# Reviewing a minibinder for a DUF5680 domain-containing protein

Target, a DUF5680 domain-containing protein from unclassified Bdellovibrionales: MENLEKFIIKAKANGWVGAMPGGKKIGPSRLGSYDVTFEEGDFFYQDSFVGISDFCGQEHICFKNDPIWSQAYYGYTVRPDLFNGPRTVEVLRSALSAMYREGRFLGNFEFRYQECKYKDVNSGNYKKFQGKEEIFLENTLVYELQYFGGLVRK

Starting binder, 63 residues: SMDSFRHMFRLLERRIRRYEEDGGSEEDYQKVLALREIVRDALENGDESVEDEVFYEFMFLAG

This is the structural model for those sequences.
């Protein structure tokens, strides 16, 4: 098996962030969920979440049908009077695309998009990690998400 | 919220201008046009009932 870390980054870039059909929308895997999959070779990726502007979900990867990696997350709009889901998606797509083009999904990262700043601070590596992403509208926190994940074993 | 629909409308209009200027997949262009009209209709009628479905499609924009 030649590179789980490279596949994680490719799958994340081809999920909802890709804005194009690199990933595949599928029917819900849980009541009320939204699901996207991506496959290449023996690797399978699925992202499944509930909620829209405030949301909770997880990603997992299988190799030859065995689960080997997962990530969970919860994100929400901190200031719904100033910010909303579509603005969050606009900023995240731009910031995350830039990060994935650098060939990574971890490591501290900042990105400016118009009057917004995206900030991601994390620790660990693809085997075991945790972090938080934030969006600031000028100097006001308007969105945050916490995440963690890593390898899973039987 | 109507603010979410207004923001989506603005971004869809921007995407439509990019397709018209630079070209691209006709299928993707038609999907963006169709979604823009759904958002326009929701704004005109003050109807938020379709917001979740529209936003989910907006996230994928051309897919």
């Amino acid at each position: 098996m030649e590179n789980l870390e490279k596949f994680i980054i490719k799958a994340k870039a081809n999920g909802w962030v890709g804005a194009m059909p690199g990933g595949k929308k599928i029917g819900p895997s849980r009541l009320g969920s939204y699901d996207v999959t991506f496959e290449e070779g023996d690797f399978f990726y699925q992202d499944s979440f509930v909620g829209i502007s405030d949301f909770c979900g997880q990603e997992h990867i299988c190799f030859k049908n065995d689960p080997i990696w997962s990530q969970a997350y919860y994100g929400y709009t901190v200031r719904p009077d100033l910010f909303n889901g579509p603005r969050t998606v606009e900023v995240l797509r731009s910031a995350l695309s830039a990060m994935y083009r650098e060939g990574r999904f971890l490591g501290n990262f900042e990105f400016r998009y118009q009057e917004c700043k995206y900030k991601d601070v994390n620790s660990g590596n693809y085997k075991k990690f945790q972090g938080k992403e934030e969006i600031f509208l000028e100097n006001t926190l308007v969105y945050e998400l916490q995440y963690f994940g890593g390898l899973v074993r039987k | 919220s109507m603010d979410s629909f207004r923001h989506m409308f603005r971004l869809l209009e921007r995407r439509i201008r990019r397709y018209e200027e630079d070209g691209g997949s006709e299928e993707d262009y038609q999907k963006v046009l169709a979604l823009r009209e759904i958002v326009r209709d929701a704004l005109e009628n003050g109807d938020e009932s379709v917001e979740d479905e529209v936003f989910y499609e907006f996230m994928f924009l051309a897919g």

The site combined a target helix carrying Pro86, Arg87, Val89, Glu90 and Arg93 with a neighboring surface formed by Trp16, Lys25, Tyr34, Val36, Phe49 and Ile52. The starting binder laid its first helix along target Pro86, Arg87 and Glu90, while its third helix presented Phe55, Tyr56, Phe58, Met59 and Phe60 to the site's largely nonpolar side chains.

Every structure and binding verdict here came from computer prediction, not measurement. Each step changed the best design so far and was compared with it.

## Step 1: His7Glu + Asp52His

The bottom line on His7Glu + Asp52His was that predicted binding was unaffected, so the starting design stayed. In the first helix, Glu7 lost histidine's hydrogen bond to target Glu90, but still lay against Pro86 and Arg87 and reached Asn84. In the third, His52 left target Ile52 and hydrogen-bonded to Tyr34. Gains and losses may have cancelled.

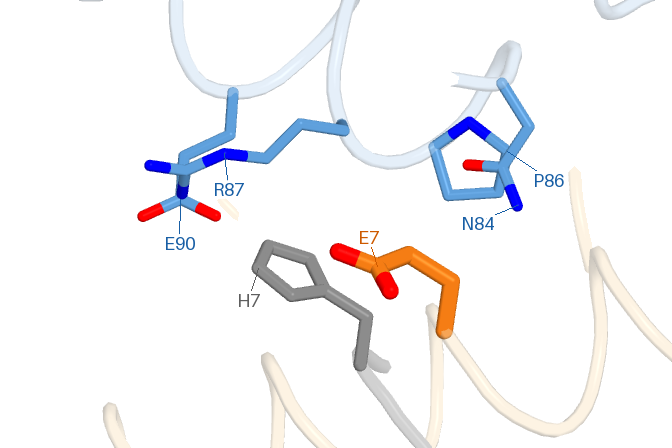
His7Glu beside target Asn84, Pro86, Arg87 and Glu90, with the old side chain gray, the new one orange and target residues blue. Each close-up shows one of several predicted models, with close polar atoms joined by dashes; the text follows the consensus of the predictions, so the two can differ.

## Step 2: Asp28Arg + Phe55Tyr + Tyr56His + Phe58Met

Judged against the best design so far, this variant's predicted hold on the target was looser, and it was dropped. Its placement was too uncertain to read new contacts. Asp28, in the second helix, had touched target Met20, and the three aromatics had covered Ile52, Pro86, Tyr34 and Phe49. A hydroxyl at 55 or a smaller ring at 56 might have suited those surfaces poorly.

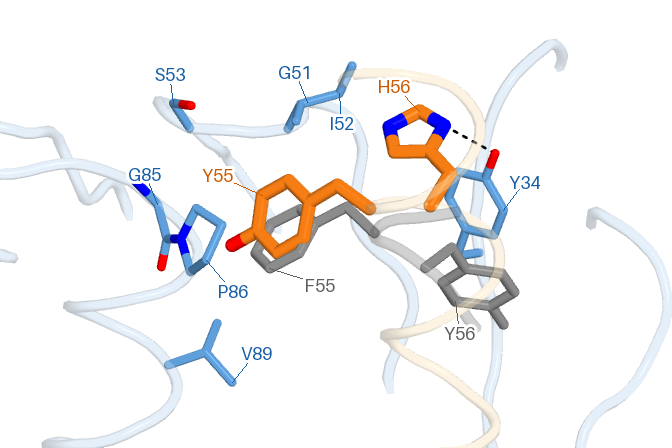
Phe55Tyr and Tyr56His near target Tyr34, Ile52, Pro86 and Val89.

## Step 3: Phe55Ser + Phe58Ile

Predicted binding after Phe55Ser + Phe58Ile deteriorated sharply, and the pair was discarded. No dependable model of the complex emerged. Phe55 had spanned target Ile52, Gly85, Pro86 and Val89, while Phe58 also met Pro86. Small, polar serine cannot cover such a patch, a plausible cause, although both rings were removed together.

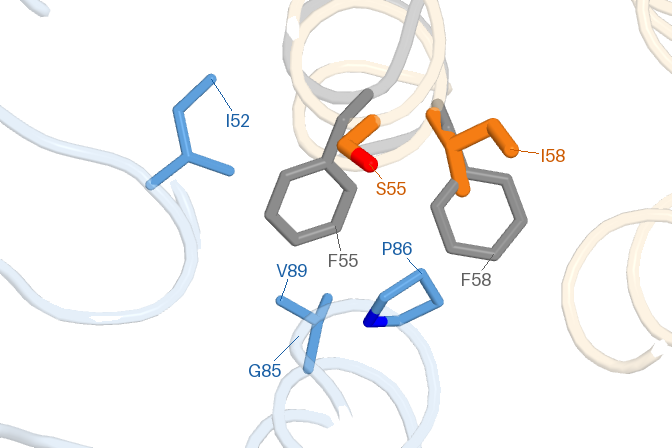
Phe55Ser and Phe58Ile with target Ile52, Gly85, Pro86 and Val89.

## Step 4: Asp52Glu + Ala62Phe

Asp52Glu + Ala62Phe probably left the binder holding about as tightly, by prediction, and was not adopted. The longer Glu52 kept target Ile52 and hydrogen-bonded to Tyr34. In the terminal loop, where alanine had no consistent partner, Phe62 made a backbone hydrogen bond to target Arg93. The added bonds brought no evident benefit.

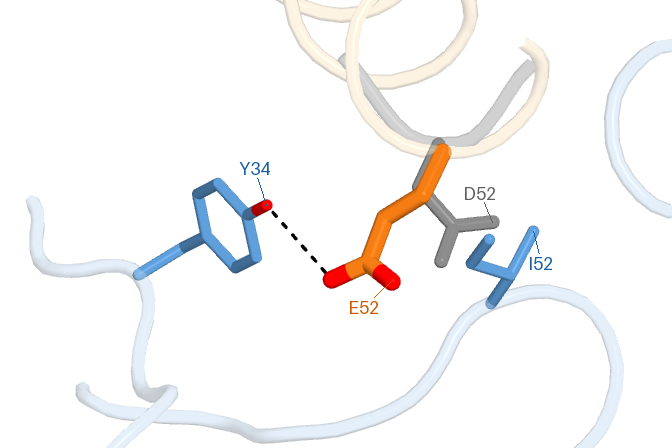
Asp52Glu beside target Tyr34 and Ile52.

## Step 5: Asp3Glu + Ser4Asn + His7Glu + Ala62Val

The verdict on these four changes was improved predicted binding, and they were carried forward. Glu3 still only grazed target Asn84, Asn4 stayed on Pro86, and Glu7 again traded the Glu90 hydrogen bond for contact with Asn84. Val62 rested against target Glu90 and made a backbone hydrogen bond to Arg93, while binder Met59 lost its own. Valine may have seated the tail better, and glutamate could complement target Arg87, but His7Glu had brought no gain alongside Asp52His, and no change was isolated.

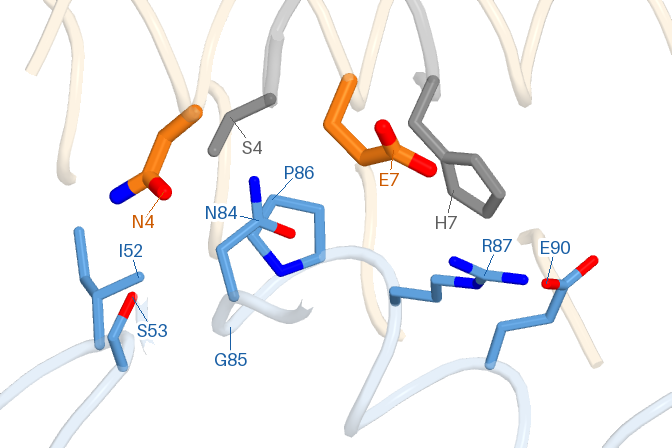
His7Glu and Ser4Asn near target Ser53, Asn84, Pro86, Arg87 and Glu90.

## Step 6: Asp52His + Tyr56Trp

Against the best design so far, the modelled hold of Asp52His + Tyr56Trp was firmer, and both changes were kept. Tyr56 had touched target Tyr34 and Phe49. Trp56 retained those, extended to Trp16, Lys25, Asp35 and Val36, and made a backbone hydrogen bond to Lys25. His52 added hydrogen bonds to target Tyr34, which aspartate had merely touched, and reached Gly32. The larger indole plausibly filled this aromatic surface better, though histidine may have shared the credit.

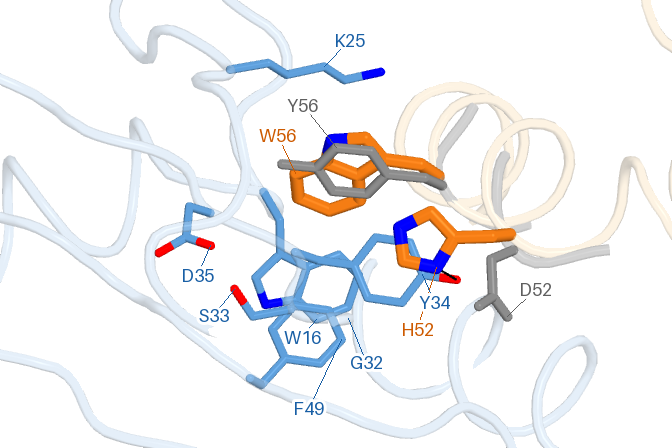
Tyr56Trp and Asp52His among target Trp16, Lys25, Gly32, Tyr34, Asp35 and Phe49.

## Step 7: Glu3Leu + Glu7Pro + Glu57Thr + Met59Lys

Computed binding after these changes deteriorated greatly, and none was retained. The binder could not be placed reliably, so the explanations are inferences. Proline at 7 could have disrupted the first helix, threonine could not preserve Glu57's salt bridge to target Lys25, and lysine introduced charge where Met59 had met Trp16, Phe49 and Val89.

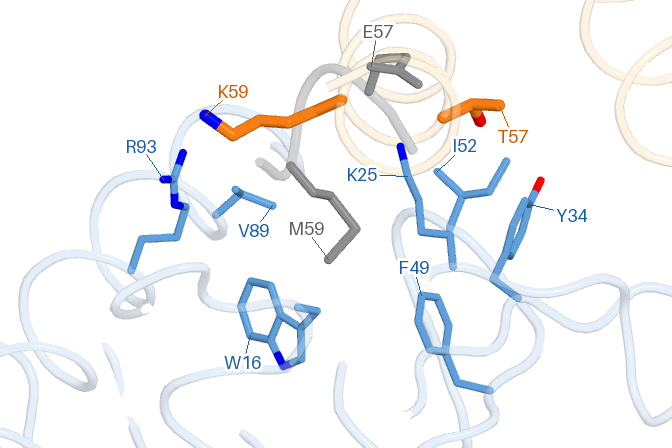
Met59Lys and Glu57Thr near target Trp16, Lys25, Phe49, Val89 and Arg93.

## Step 8: Met8Phe + Arg14Gln + Glu51Trp + Phe58Leu

This set probably left the binder holding much less tightly in the prediction, and it was rejected. Binder Met8 and Phe58 had both touched target Pro86, Arg14 had hydrogen-bonded to Gln114, and Glu51 had leaned on Ile52. Bulkier rings at 8 and 51 may have crowded the interface, but there was no trustworthy pose to check.

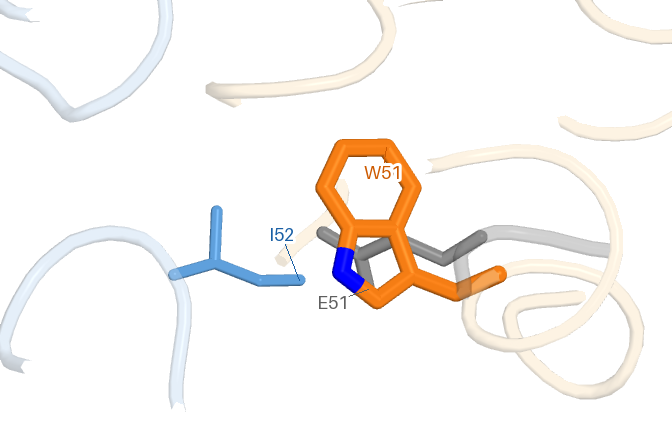
Glu51Trp beside target Ile52.

## Step 9: Met59Lys + Val62Met

The upshot of Met59Lys + Val62Met was far poorer predicted binding, so the pair was dropped. Lys59 occupied methionine's place against target Trp16, Phe49 and Val89. Met62 kept the backbone bond to Arg93 but lost Glu90, and binder Phe55 came off target Pro86. Both variants containing Lys59 fared very badly, consistent with a cost for putting charge among nonpolar groups, though neither tested it alone.

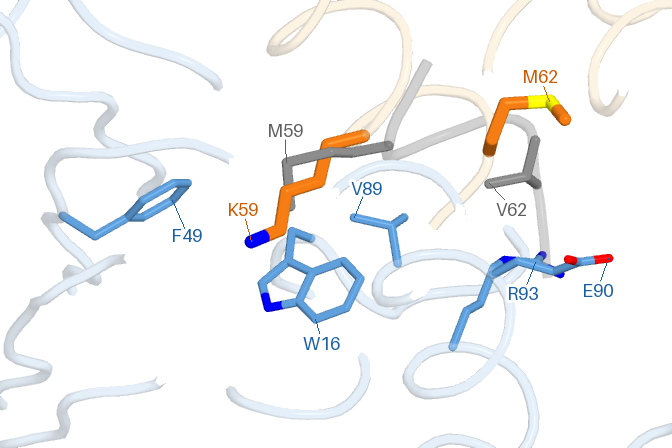
Met59Lys and Val62Met with target Trp16, Phe49, Val89, Glu90 and Arg93.

## Step 10: Arg18Gln + Glu51Asp + Leu61Ile + Gly63Leu

Measured against the best design so far, this variant's predicted grip was far looser, and it was set aside. Gln18 lost arginine's faint contact with target Tyr113 and Gln114, and the shorter Asp51 only brushed Ile52. Ile61 remained marginal at target Arg93, while Leu63 settled against it. Binder Glu7 also came near the like-charged target Glu90, although binder Arg10 gained a salt bridge there. These mixed shifts did not clearly explain so large a loss.

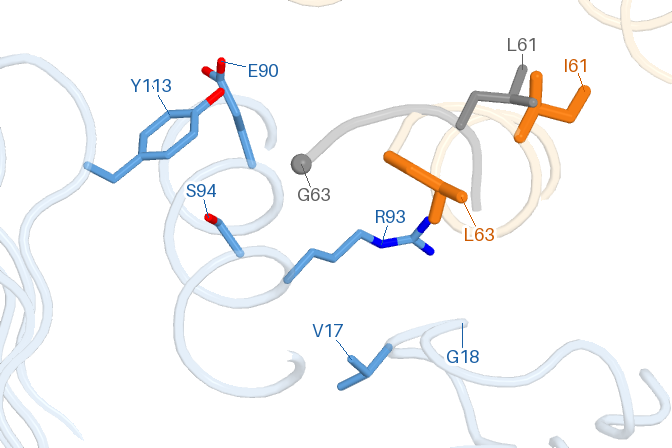
Gly63Leu and Leu61Ile near target Gly18, Glu90, Arg93, Ser94 and Tyr113.

## Step 11: Met8Gln + Glu51Arg

Modelled binding after Met8Gln + Glu51Arg fell steeply, and neither change was kept. Gln8 still touched target Pro86 and Arg51 still touched Ile52, but binder Phe55 lost Pro86 and Glu3 lost its backbone bond to Asn84. A polar amide against proline, or the charge reversal at 51, may have unsettled the neighboring contacts.

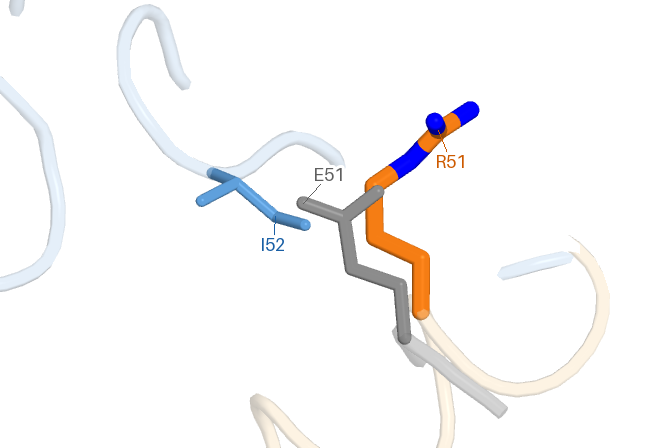
Glu51Arg beside target Ile52.

## Step 12: Arg14Tyr + Gly63Leu

Arg14Tyr + Gly63Leu was expected to leave the binder holding less tightly, and it was not adopted. Tyr14 lost arginine's hydrogen bond to target Gln114, and Leu63 only skimmed Arg93. Binder Trp56 and Phe60 lost their backbone bonds to target Lys25 and Arg93, respectively, although Leu61 gained one to Arg93. Replacing the flexible terminal glycine may have shifted the third helix's end.

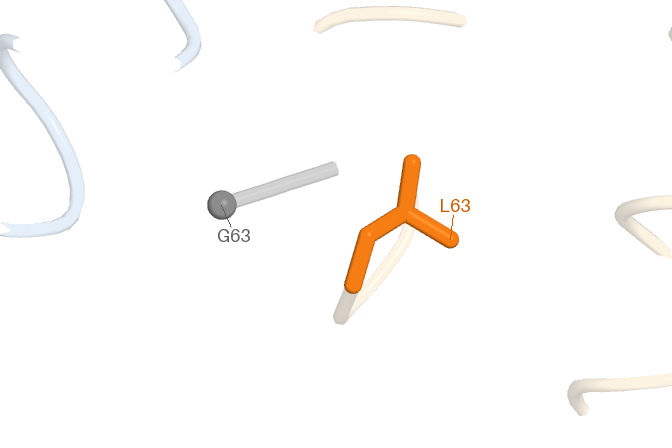
Gly63Leu, with the old binder laid onto the new pose and no target residue close enough to draw.

## Step 13: Met8Tyr + Trp56Gln

The bottom line on Met8Tyr + Trp56Gln was poorer predicted binding, and the pair was discarded. Tyr8 stayed on target Pro86. Gln56 retained Lys25 and Tyr34 but gave up Trp16, Asp35, Val36, Phe49 and the backbone bond to Lys25. That shrunken footprint supported the inference that position 56 benefits from a large ring, although Tyr8 may also have contributed.

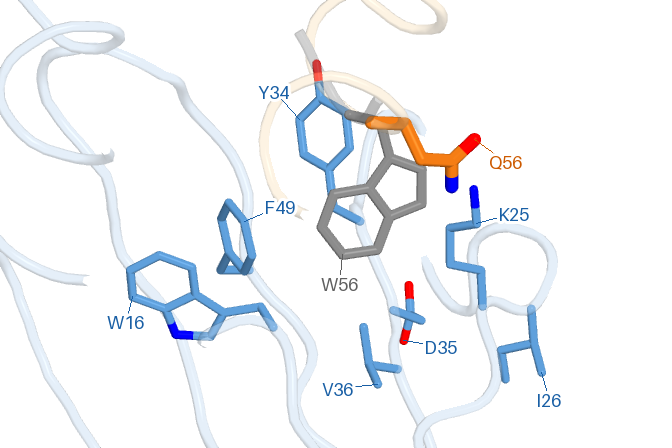
Trp56Gln among target Trp16, Lys25, Tyr34, Asp35, Val36 and Phe49.

## Step 14: Glu7Ile + Glu51Arg

Compared with the best design so far, the computed hold of Glu7Ile + Glu51Arg was much looser, so it was rejected. Ile7 kept target Asn84 and Arg87 but lost Pro86, and Arg51 remained on Ile52. The backbone bonds from binder Glu3 and Trp56 disappeared. Removing two negative charges and adding a positive one may have been unfavorable at a site bearing Arg87, Arg93 and Lys25.

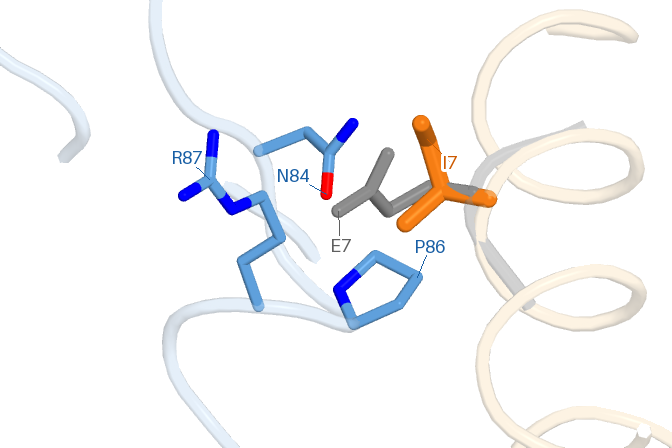
Glu7Ile with target Asn84, Pro86 and Arg87.

## Step 15: Leu11Ile + Arg18Val

Predicted binding after Leu11Ile + Arg18Val improved, and this became the best design so far. In the first helix, Ile11 met the same target residues as leucine: Pro86, Arg87 and Glu90. Val18 gave up arginine's faint touch on Tyr113 and Gln114. Binder Arg10 no longer sat close to target Arg87, so reduced repulsion may have helped, but the contacts offered little further explanation.

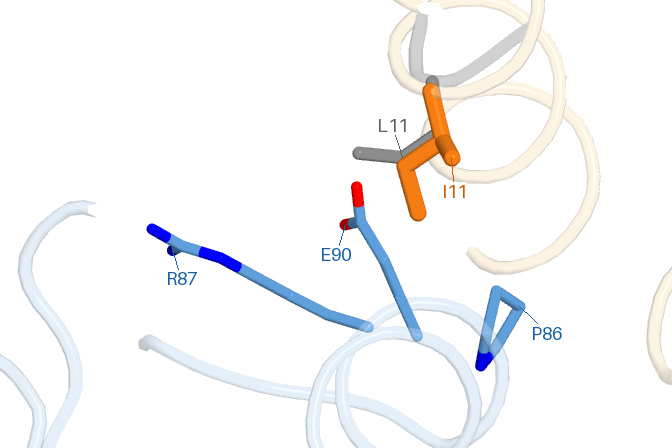
Leu11Ile against target Pro86, Arg87 and Glu90.

## Step 16: Phe58Tyr + Phe60Leu

Phe58Tyr + Phe60Leu probably left predicted binding about as tight, and it was not carried forward. Tyr58 stayed on target Pro86, hydrogen-bonded to its backbone and reached Val89. The smaller Leu60 lost target Trp16 but kept Lys25 and the backbone bond to Arg93. A gain at one position may have offset a loss at the other.

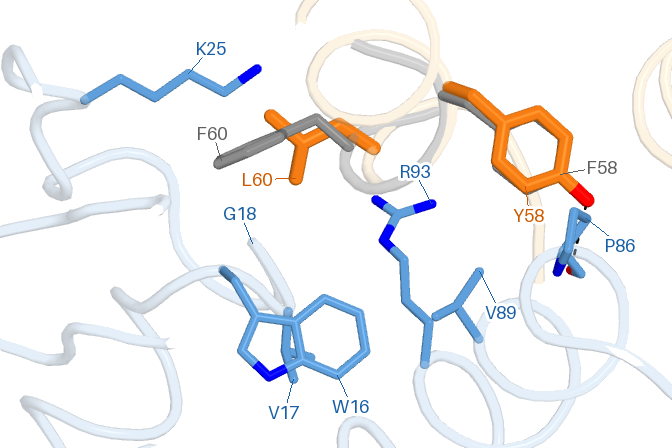
Phe60Leu and Phe58Tyr near target Trp16, Lys25, Pro86, Val89 and Arg93.

## The final design and what the target wants

The best design overall came from step 15 and carried Asp3Glu + Ser4Asn + His7Glu + Leu11Ile + Arg18Val + Asp52His + Tyr56Trp + Ala62Val. It was predicted to bind far better than the start, with a confidently modelled interface.

Final binder: SMENFREMFRILERRIRVYEEDGGSEEDYQKVLALREIVRDALENGDESVEHEVFWEFMFLVG

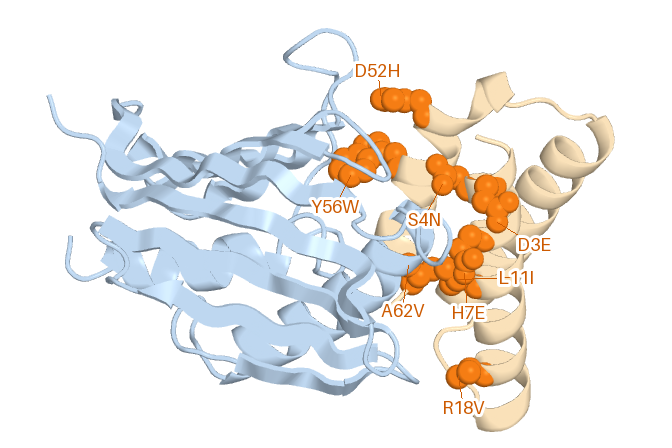
The whole final complex, with the target pale blue, the binder pale orange and side chains that differ from the start as orange spheres.

The predictions favored a nonpolar core on the binder's third helix: Phe55 across target Tyr34, Ile52, Pro86 and Val89, the broad Trp56 ring against Trp16, Tyr34, Val36 and Phe49, and uncharged Met59 by Trp16, Phe49 and Val89. Target Pro86 was surrounded by binder Met8, Ile11 and an aromatic at 58, where tyrosine was tolerated alongside Leu60.

Around that core, the favored design used polar side chains: binder Asn4 hydrogen-bonded to target Ser53, Glu7 beside Arg87, Arg14 salt-bridged to Glu90 and Glu51 against Ile52. Backbone hydrogen bonds tied binder His52 to target Tyr34, and Phe60 and Val62 to Arg93.

The predictions disfavored variants with lysine at 59, smaller polar residues at 55 or 56, leucine at 63, proline or isoleucine at 7, or any tested replacement of Met8, Arg14 or Glu51. Because changes always came in groups, these preferences remain inferences about the individual positions.